# Fitting a nanobody to a helical site on a Rhizopus oryzae protein

A surface that mixes hydrocarbon with charge poses a chemical problem for any binder. Covering nonpolar side chains is usually rewarding, but covering their polar neighbors strips away water whose hydrogen bonds must be replaced. The site studied here, a helical surface and adjoining loops on an NAD(P)-binding domain-containing protein from Rhizopus oryzae, was such a mixture.

Target sequence: MTNNERVFIVGGTGNVGSRVVRNLIAKNIPVTLYARSPEKVNALFSGNELVKTLQGDYDDLSPLKEGLKGHKRLFLLINDHTKFSQLKEIIATYAYEAGVKQIVDISSIGVSFPWRSNMNGNMHRLAEEAILNIPNRGYVVALRPVQQILMYLKDGSLLMISVMWLLLF

Starting nanobody sequence: DVQLQASGGGSVQAGGSLRLSCVASQNIANFDLLGWYRQVPGSQRERVALIIGRRISYAGSVEGRFTISRDNAKNSIYLQMNNLKPEDSAVYYCRAYKKKFYWGQGTQVTVSS

Computed backbone of the complex, before any changes:
Amino acid sequence: MTNNERVFIVGGTGNVGSRVVRNLIAKNIPVTLYARSPEKVNALFSGNELVKTLQGDYDDLSPLKEGLKGHKRLFLLINDHTKFSQLKEIIATYAYEAGVKQIVDISSIGVSFPWRSNMNGNMHRLAEEAILNIPNRGYVVALRPVQQILMYLKDGSLLMISVMWLLLF
Amino acid sequence: DVQLQASGGGSVQAGGSLRLSCVASQNIANFDLLGWYRQVPGSQRERVALIIGRRISYAGSVEGRFTISRDNAKNSIYLQMNNLKPEDSAVYYCRAYKKKFYWGQGTQVTVSS
């Protein structure tokens, strides 16, 4: 039995993120998008009523911290390669504090969109480790763009599963 | 911009204690991240202790020996380091996040056997 609980999404207006949102709403799964521009969200998704915008940015995380309450799942995509491990750690920590049980983390987004940045592998590992080290964390699932999906259990072990399976959680 | 001024480093024998301080130029009550990192020459800066929201986390190598704390009235964060070991020798940096990340100047800790 599928629970249609609302999914919280960071990074839902970018190339990959918008495809994730479209797949979720096609499955009748409501989403909350944390985004700077409600107008951009409305344009991207044709004002779909399953898509709710929570306006905000990375300069003030107070709206995100409050808005995470009531969500069980977070989709987390941050493209800033220079500091995203620490920013992901902050957001993931707030999410677990708010009651989020599972985080889907996009760890290697740049490879198929000239993903060949020389820092890519190191930065993805640092970000995954930052989330894994959060005390009393819930589940985290790391997605990698080349159809390899890493799932981190609470004990830190790894699993590989398909993208479609992860989007159902 | 936020200025972070770290102090309290020095030389100490193994088993000793030091307390590091970091004073911010602004009110720290609403910062999303406050913490300490350390760096040994030739390595990346590594997390030592962080306060994020209500949660405190420590690197495994220092848990039980180090305690991070804050005093919002003094715009300060502290690192109490007990039972110091030679492998704790490093330059220690405070770090903060409010809108962007800030680093303090380093303070050297040297632990001799």
């Amino acid at each position: 039995m599928t629970n249609n609980e609302r999914v919280f999404i960071v990074g839902g207006t970018g190339n990959v993120g918008s495809r994730v949102v479209r797949n979720l709403i096609a499955k009748n799964i409501p989403v909350t998008l944390y985004a700077r521009s409600p107008e951009k969200v409305n344009a991207l998704f044709s004002g779909n009523e399953l898509v709710k915008t929570l306006q905000g940015d990375y300069d003030d995380l107070s709206p995100l911290k409050e808005g995470l309450k009531g969500h069980k799942r977070l989709f987390l995509l941050i493209n800033d390669h220079t500091k995203f491990s620490q920013l992901k750690e902050i957001i993931a920590t707030y999410a677990y504090e708010a009651g989020v049980k599972q985080i889907v983390d996009i760890s290697s987004i740049g490879v198929s969109f000239p993903w060949r940045s020389n820092m890519n592998g190191n930065m993805h590992r640092l970000a995954e480790e930052a989330i894994l080290n959060i005390p009393n964390r819930g589940y985290v699932v790391a997605l990698r763009p080349v159809q390899q999906i890493l799932m981190y259990l609470k004990d830190g072990s790894l699993l590989m599963i398909s993208v479609m399976w992860l989007l159902l959680f | 911009d936020v200025q972070l001024q770290a102090s309290g480093g020095g030389s100490v024998q193994a088993g000793g204690s030091l307390r590091l301080s970091c004073v911010a130029s602004q009110n720290i009550a609403n910062f999303d991240l406050l913490g300490w990192y350390r760096q040994v020459p030739g390595s990346q800066r590594e997390r030592v202790a962080l306060i994020i929201g209500r949660r405190i986390s420590y690197a495994g190598s220092v848990e039980g020996r180090f305690t991070i704390s804050r005093d919002n009235a003094k715009n300060s964060i502290y690192l109490q380091m007990n039972n110091l070991k030679p492998e704790d020798s490093a330059v220690y940096y405070c770090r903060a996040y409010k809108k962007k990340f800030y680093w303090g100047q380093g303070t050297q800790v040297t632990v001799s056997s």

All structures and binding changes came from a computational model that evaluated predicted interfaces, and none was measured. Residues are numbered sequentially along each chain, without antibody-specific numbering.

At the start, the nanobody's CDR1 lay against target L61, I90 and Y94, and its CDR2 ran from target E89 to E97 and P135. CDR3 reached target Y58, D59 and the stretch from K83 to I90, while framework R47 formed a salt bridge with target E89. Every substitution was made in the nanobody, and each variant was compared with its parent sequence, the best design up to that point.

## D32F and S57V

Combining D32F in CDR1 with S57V in CDR2 gave a predicted loss. D32 had rested against target L61, I90 and Y94 and hydrogen-bonded to Y94, while S57 had touched target P135. Phenylalanine cannot keep that hydrogen bond, but the variant had no reliable modelled pose, and neither substitution could be blamed individually.

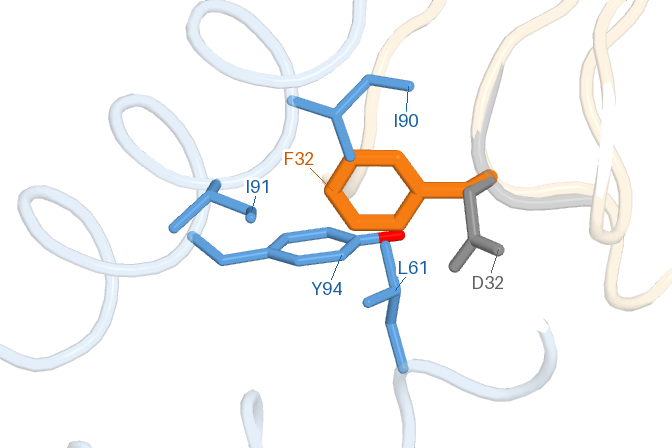
D32F near target L61, I90, I91 and Y94, with the variant laid onto the earlier pose; in close-ups the old side chain is gray, the new one orange and the target blue. Only one of the repeated predictions is pictured each time, with dashes for its possible hydrogen bonds; the text counts only contacts that most of the models share.

## S57Q

S57Q was disfavored by the calculation. The small CDR2 serine had sat against target P135, and with glutamine the nanobody could not be placed with confidence. A longer side chain may have been hard to accommodate beside the proline.

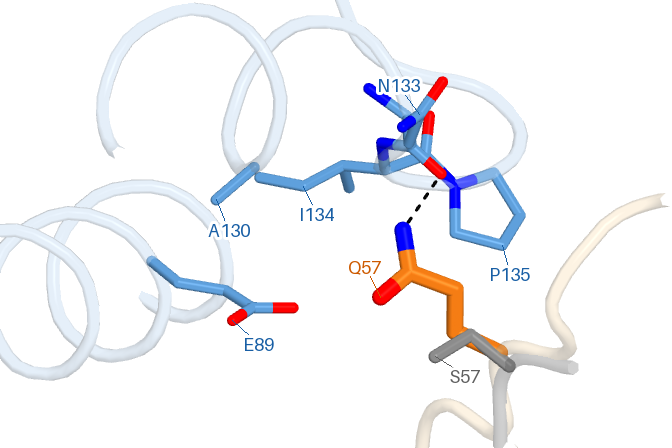
S57Q with target E89, A130, N133, I134 and P135.

## I52K and R54W

Together, the CDR2 substitutions I52K and R54W were predicted to impair binding. I52 had covered target E89, I90 and T93, and the backbone of R54 had hydrogen-bonded to target E97. The new binding geometry was uncertain. Either a charge in a packed position or a bulky indole could have been responsible.

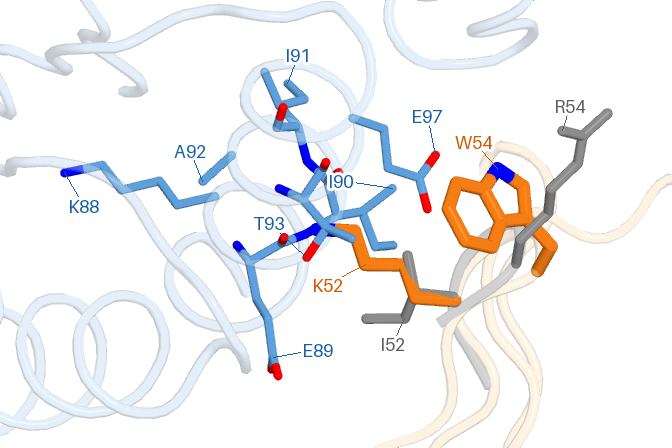
I52K and R54W, laid onto the earlier pose, with target K88 through T93 and E97.

## L33V and R55Y

Pairing L33V in CDR1 with R55Y in CDR2 was computed to be unfavorable. L33 had contacted target I90. R55 had stretched along target T93, Y96 and E97 and hydrogen-bonded to the backbone of P135. Without a dependable pose, the effect of the shorter valine could not be separated from that of the aromatic ring.

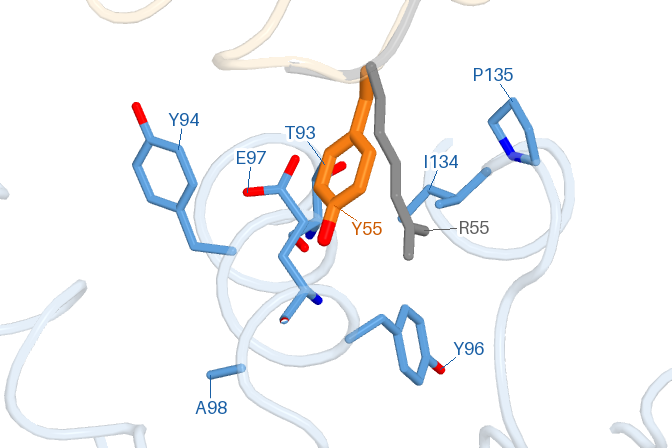
R55Y, laid onto the earlier pose, with target T93, Y94, Y96, E97, A98, I134 and P135.

## I52L

I52L produced a predicted loss. Isoleucine had fitted against target E89, I90 and T93, whereas leucine yielded no trustworthy arrangement of the complex. These residues are isomers with different branch points, so the result suggested that shape mattered here beyond hydrophobicity.

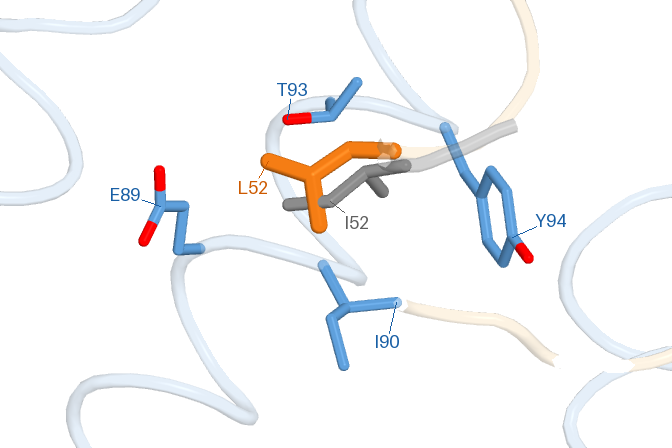
I52L with target E89, I90, T93 and Y94.

## L50Q and I56V

The CDR2 pair L50Q and I56V was favored by the calculation. L50 had only grazed target E89, but Q50 hydrogen-bonded to it, as suits an amide donor facing a carboxylate. Position 56 stayed in marginal contact with target P135. The new bond was a plausible explanation, although the substitutions were not tested separately. Both entered the parent sequence.

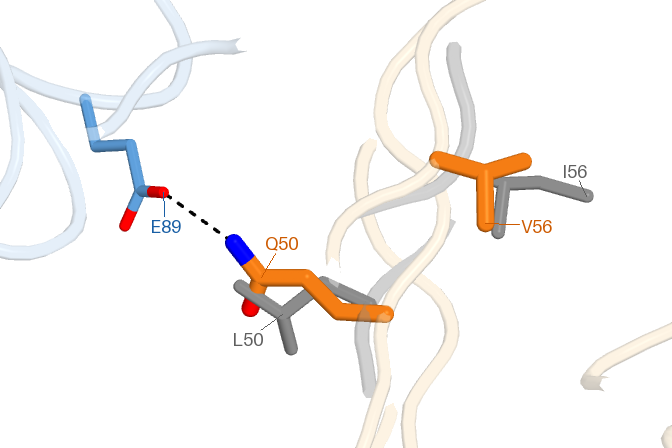
L50Q and I56V with target E89.

## R54L

R54L left predicted binding essentially unchanged. Like the arginine, leucine lay against target E97 and hydrogen-bonded to it through the backbone. The positive charge therefore appeared dispensable, even beside a glutamate. The parent sequence kept R54.

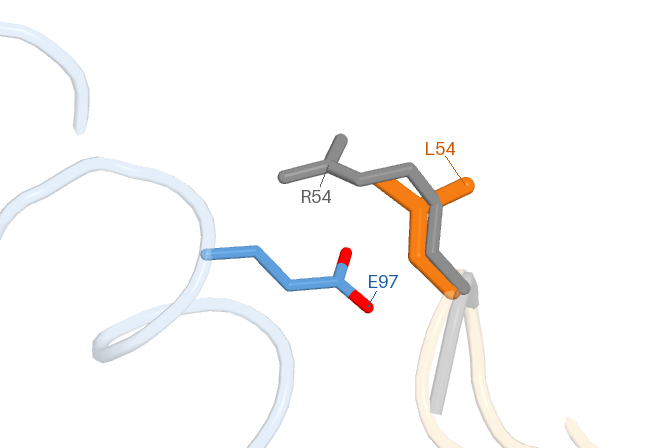
R54L with target E97.

## R55A

R55A was predicted to improve binding. In the parent sequence, this CDR2 arginine had leaned on target T93 and E97 and hydrogen-bonded to the backbone of P135. Alanine instead nestled against P135, and its own backbone bonded to E97. Removing a long, flexible side chain may have let the loop settle more comfortably against the helix. A55 was carried forward.

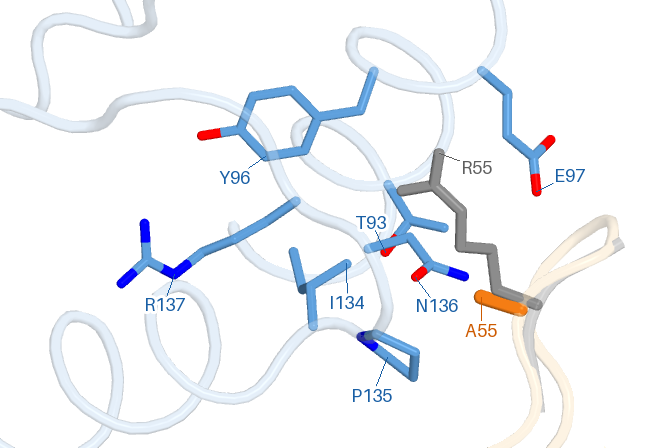
R55A with target T93, Y96, E97 and I134 through R137.

## R54G

R54G was computed to be unfavorable. The backbone hydrogen bond to target E97 survived, but the packing against E97 disappeared, as did the contact between neighboring binder A55 and target P135. Since leucine had been tolerated, position 54 probably needed some side-chain bulk, and glycine may also have loosened the loop.

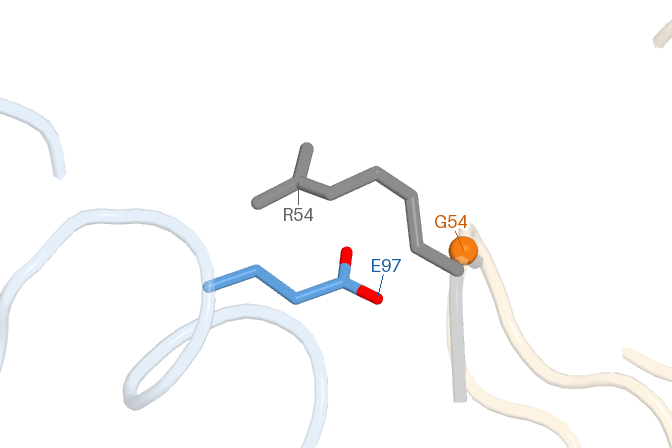
R54G with target E97.

## G53N and S57D

Introducing G53N and S57D into CDR2 caused a large predicted loss. G53 had skimmed target Y94 and E97, and S57 had met target P135. No credible pose emerged. Asparagine might have crowded the helix, or aspartate might have been poorly solvated beside the proline, but the pair left the cause open.

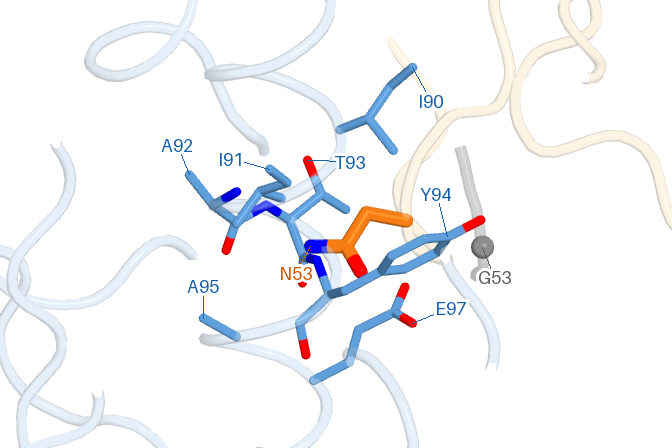
G53N, laid onto the earlier pose, with target I90 through A95 and E97.

## I52P

I52P was strongly disfavored by the calculation. The model gave no reliable replacement for the arrangement in which isoleucine covered target E89, I90 and T93. Proline has less reach, lacks a backbone NH and restricts the chain, so it probably disturbed both the packing and the shape of CDR2.

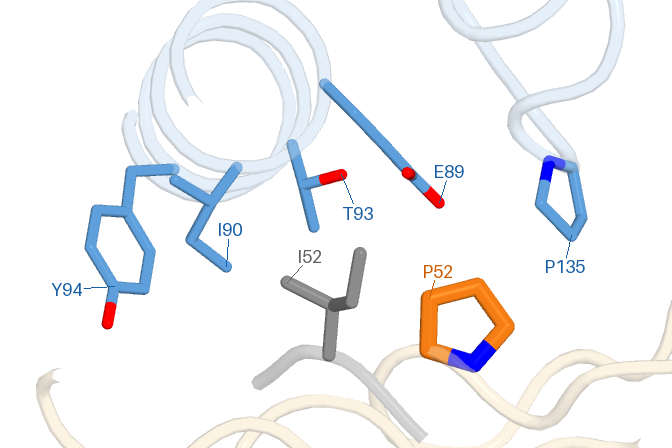
I52P with target E89, I90, T93, Y94 and P135.

## F101M

F101M, in CDR3, was computed to be about neutral. Methionine took over phenylalanine's contact with target Q86, and binder I52 additionally reached target Y94. An aromatic ring seemed unnecessary for covering Q86 in this background, but F101 remained in the parent sequence.

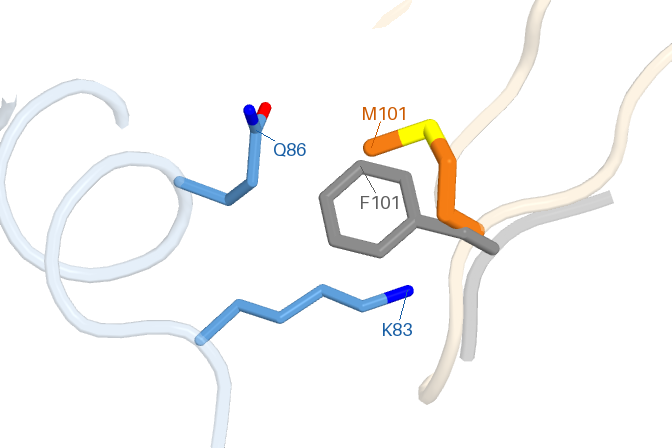
F101M with target K83 and Q86.

## Q50N

Q50N was predicted to impair binding. The shorter amide still hydrogen-bonded to target E89. Elsewhere, binder I52, R95 and F101 gained contacts with target Y94, Q86 and K83, respectively, while binder R54 lost its packing against E97. These shifts did not clearly explain the outcome, though asparagine may have reached E89 only by displacing the nanobody.

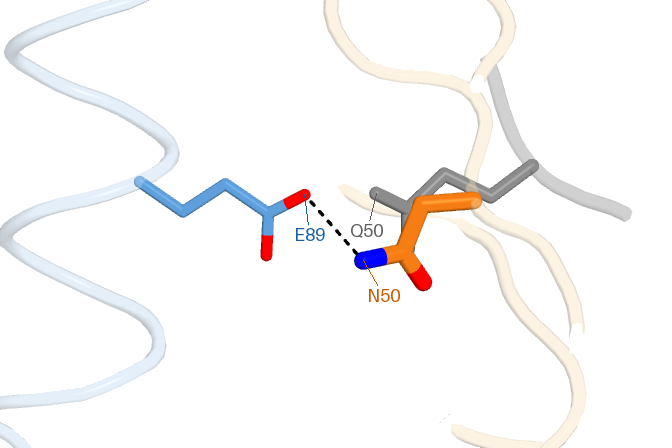
Q50N with target E89.

## F31M

F31M made no appreciable difference to predicted binding. The CDR1 phenylalanine had only brushed target Y94, and methionine made no persistent contact, consistent with a peripheral position. F31 was retained.

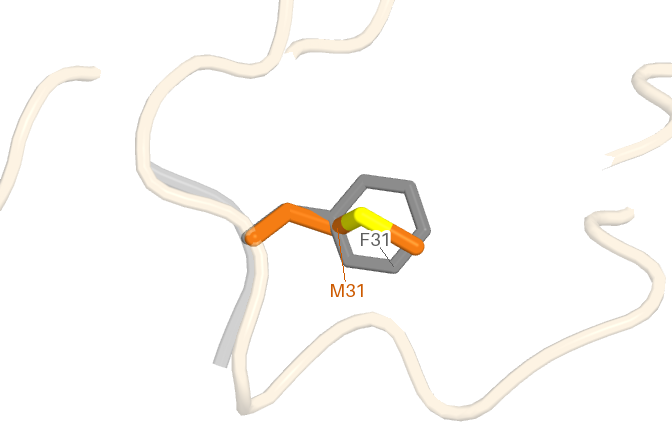
F31M, with no target residue close enough to be drawn.

## R95H and K98Y

R95H with K98Y, both in CDR3, gave a predicted gain. R95 had by now only a glancing contact with target Q86, whereas H95 hydrogen-bonded to it, and binder F101 also came against target K83. Neither residue at position 98 engaged the target consistently. A compact imidazole can be a good partner for an amide, but an indirect contribution from tyrosine could not be excluded. Both substitutions joined the parent sequence.

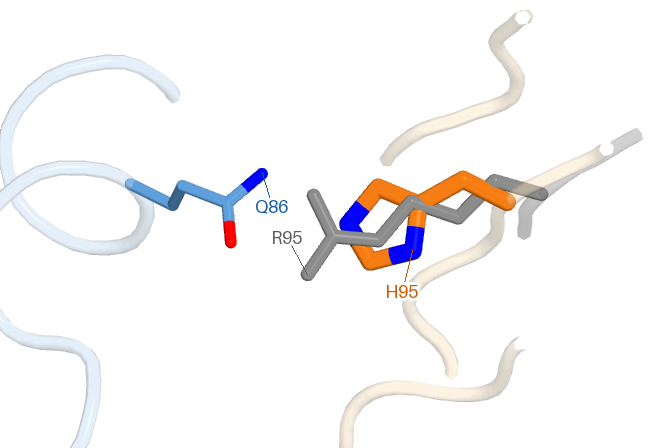
R95H with target Q86.

## I52V

I52V was disfavored by the calculation. Valine preserved the contacts with target I90 and T93 but no longer reached E89. Taken with the leucine and proline variants, this suggested that the position needed both the branching and the length of isoleucine.

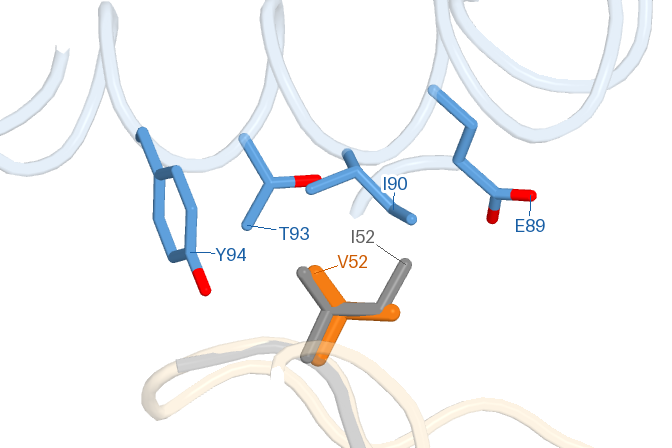
I52V with target E89, I90, T93 and Y94.

## Q50L and V56I

Q50L and V56I, which restored the starting residues, were computed to be strongly unfavorable. The hydrogen bond to target E89 gave way to a faint leucine contact, while position 56 still only grazed P135. Binder D32 and R54 also lost their packing against target I90 and E97, respectively. The pair thus seemed to influence how the wider interface was seated.

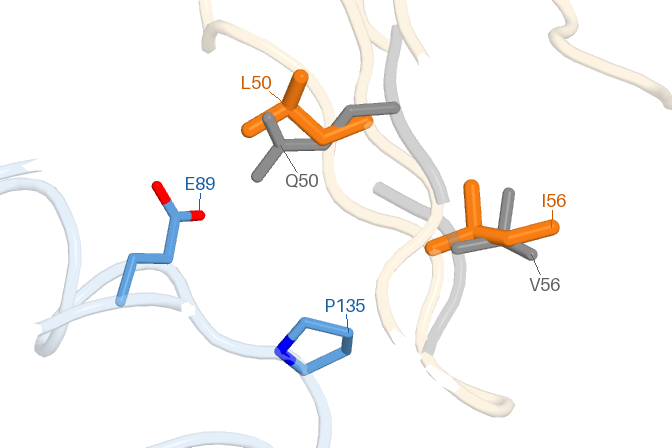
Q50L and V56I with target E89 and P135.

## Y97K

Y97K, in CDR3, was predicted to improve binding. Tyrosine had contacted target I90 and hydrogen-bonded to the backbone of Y58. Lysine kept both interactions and also bonded to the backbone of D59. Binder K100 gained packing and a salt bridge with D59, and F101 reached target L87, although framework Y37 lost a hydrogen bond to target Q86. Lysine probably suited the spot because its methylenes could cover I90 while its amine reached the loop's carbonyls. K97 was kept.

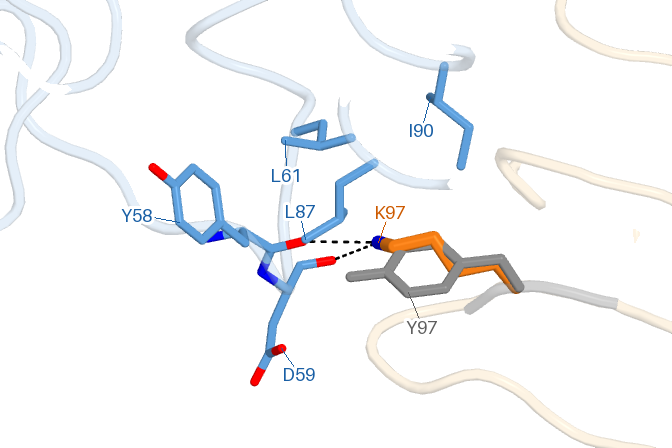
Y97K with target Y58, D59, L61, L87 and I90.

## The final design

The best design carried L50Q, R55A, I56V, R95H, Y97K and K98Y. It showed a large predicted gain over the starting nanobody, and its interface was modelled with confidence.

Final nanobody sequence: DVQLQASGGGSVQAGGSLRLSCVASQNIANFDLLGWYRQVPGSQRERVAQIIGRAVSYAGSVEGRFTISRDNAKNSIYLQMNNLKPEDSAVYYCHAKYKKFYWGQGTQVTVSS

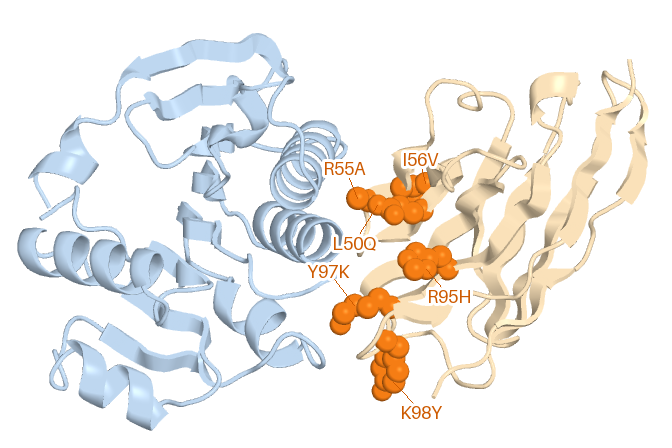
The final complex, with the target pale blue, the binder pale orange and side chains that differ from the start as orange spheres.

## What this target wants from a binder

The predictions favored a close-fitting cover over target I90, supplied by binder D32, L33, I52, K97 and F101. Isoleucine at position 52 was preferred to every alternative tried, whereas position 101 tolerated methionine when tested.

Around that center, the predictions favored polar partners with suitable reach. Binder Q50 and R47 met target E89, H95 met Q86, and D32 met Y94. K97 bonded to the target's Y58 and D59 backbone, and K100 paired with the charge of D59. Q50 and H95 were supported together with their companions V56 and Y98, although glutamine also outperformed asparagine directly.

Near target E97 and P135, the calculation preferred backbone hydrogen bonds from binder positions 54 and 55, with arginine or leucine at 54, alanine at 55 and serine at 57. It argued against reshaping I52, stripping position 54 to glycine, lengthening S57 to glutamine or reverting Q50 and V56 together. Changes at D32, L33 and G53 were disfavored only in pairs, so their individual requirements remained unresolved.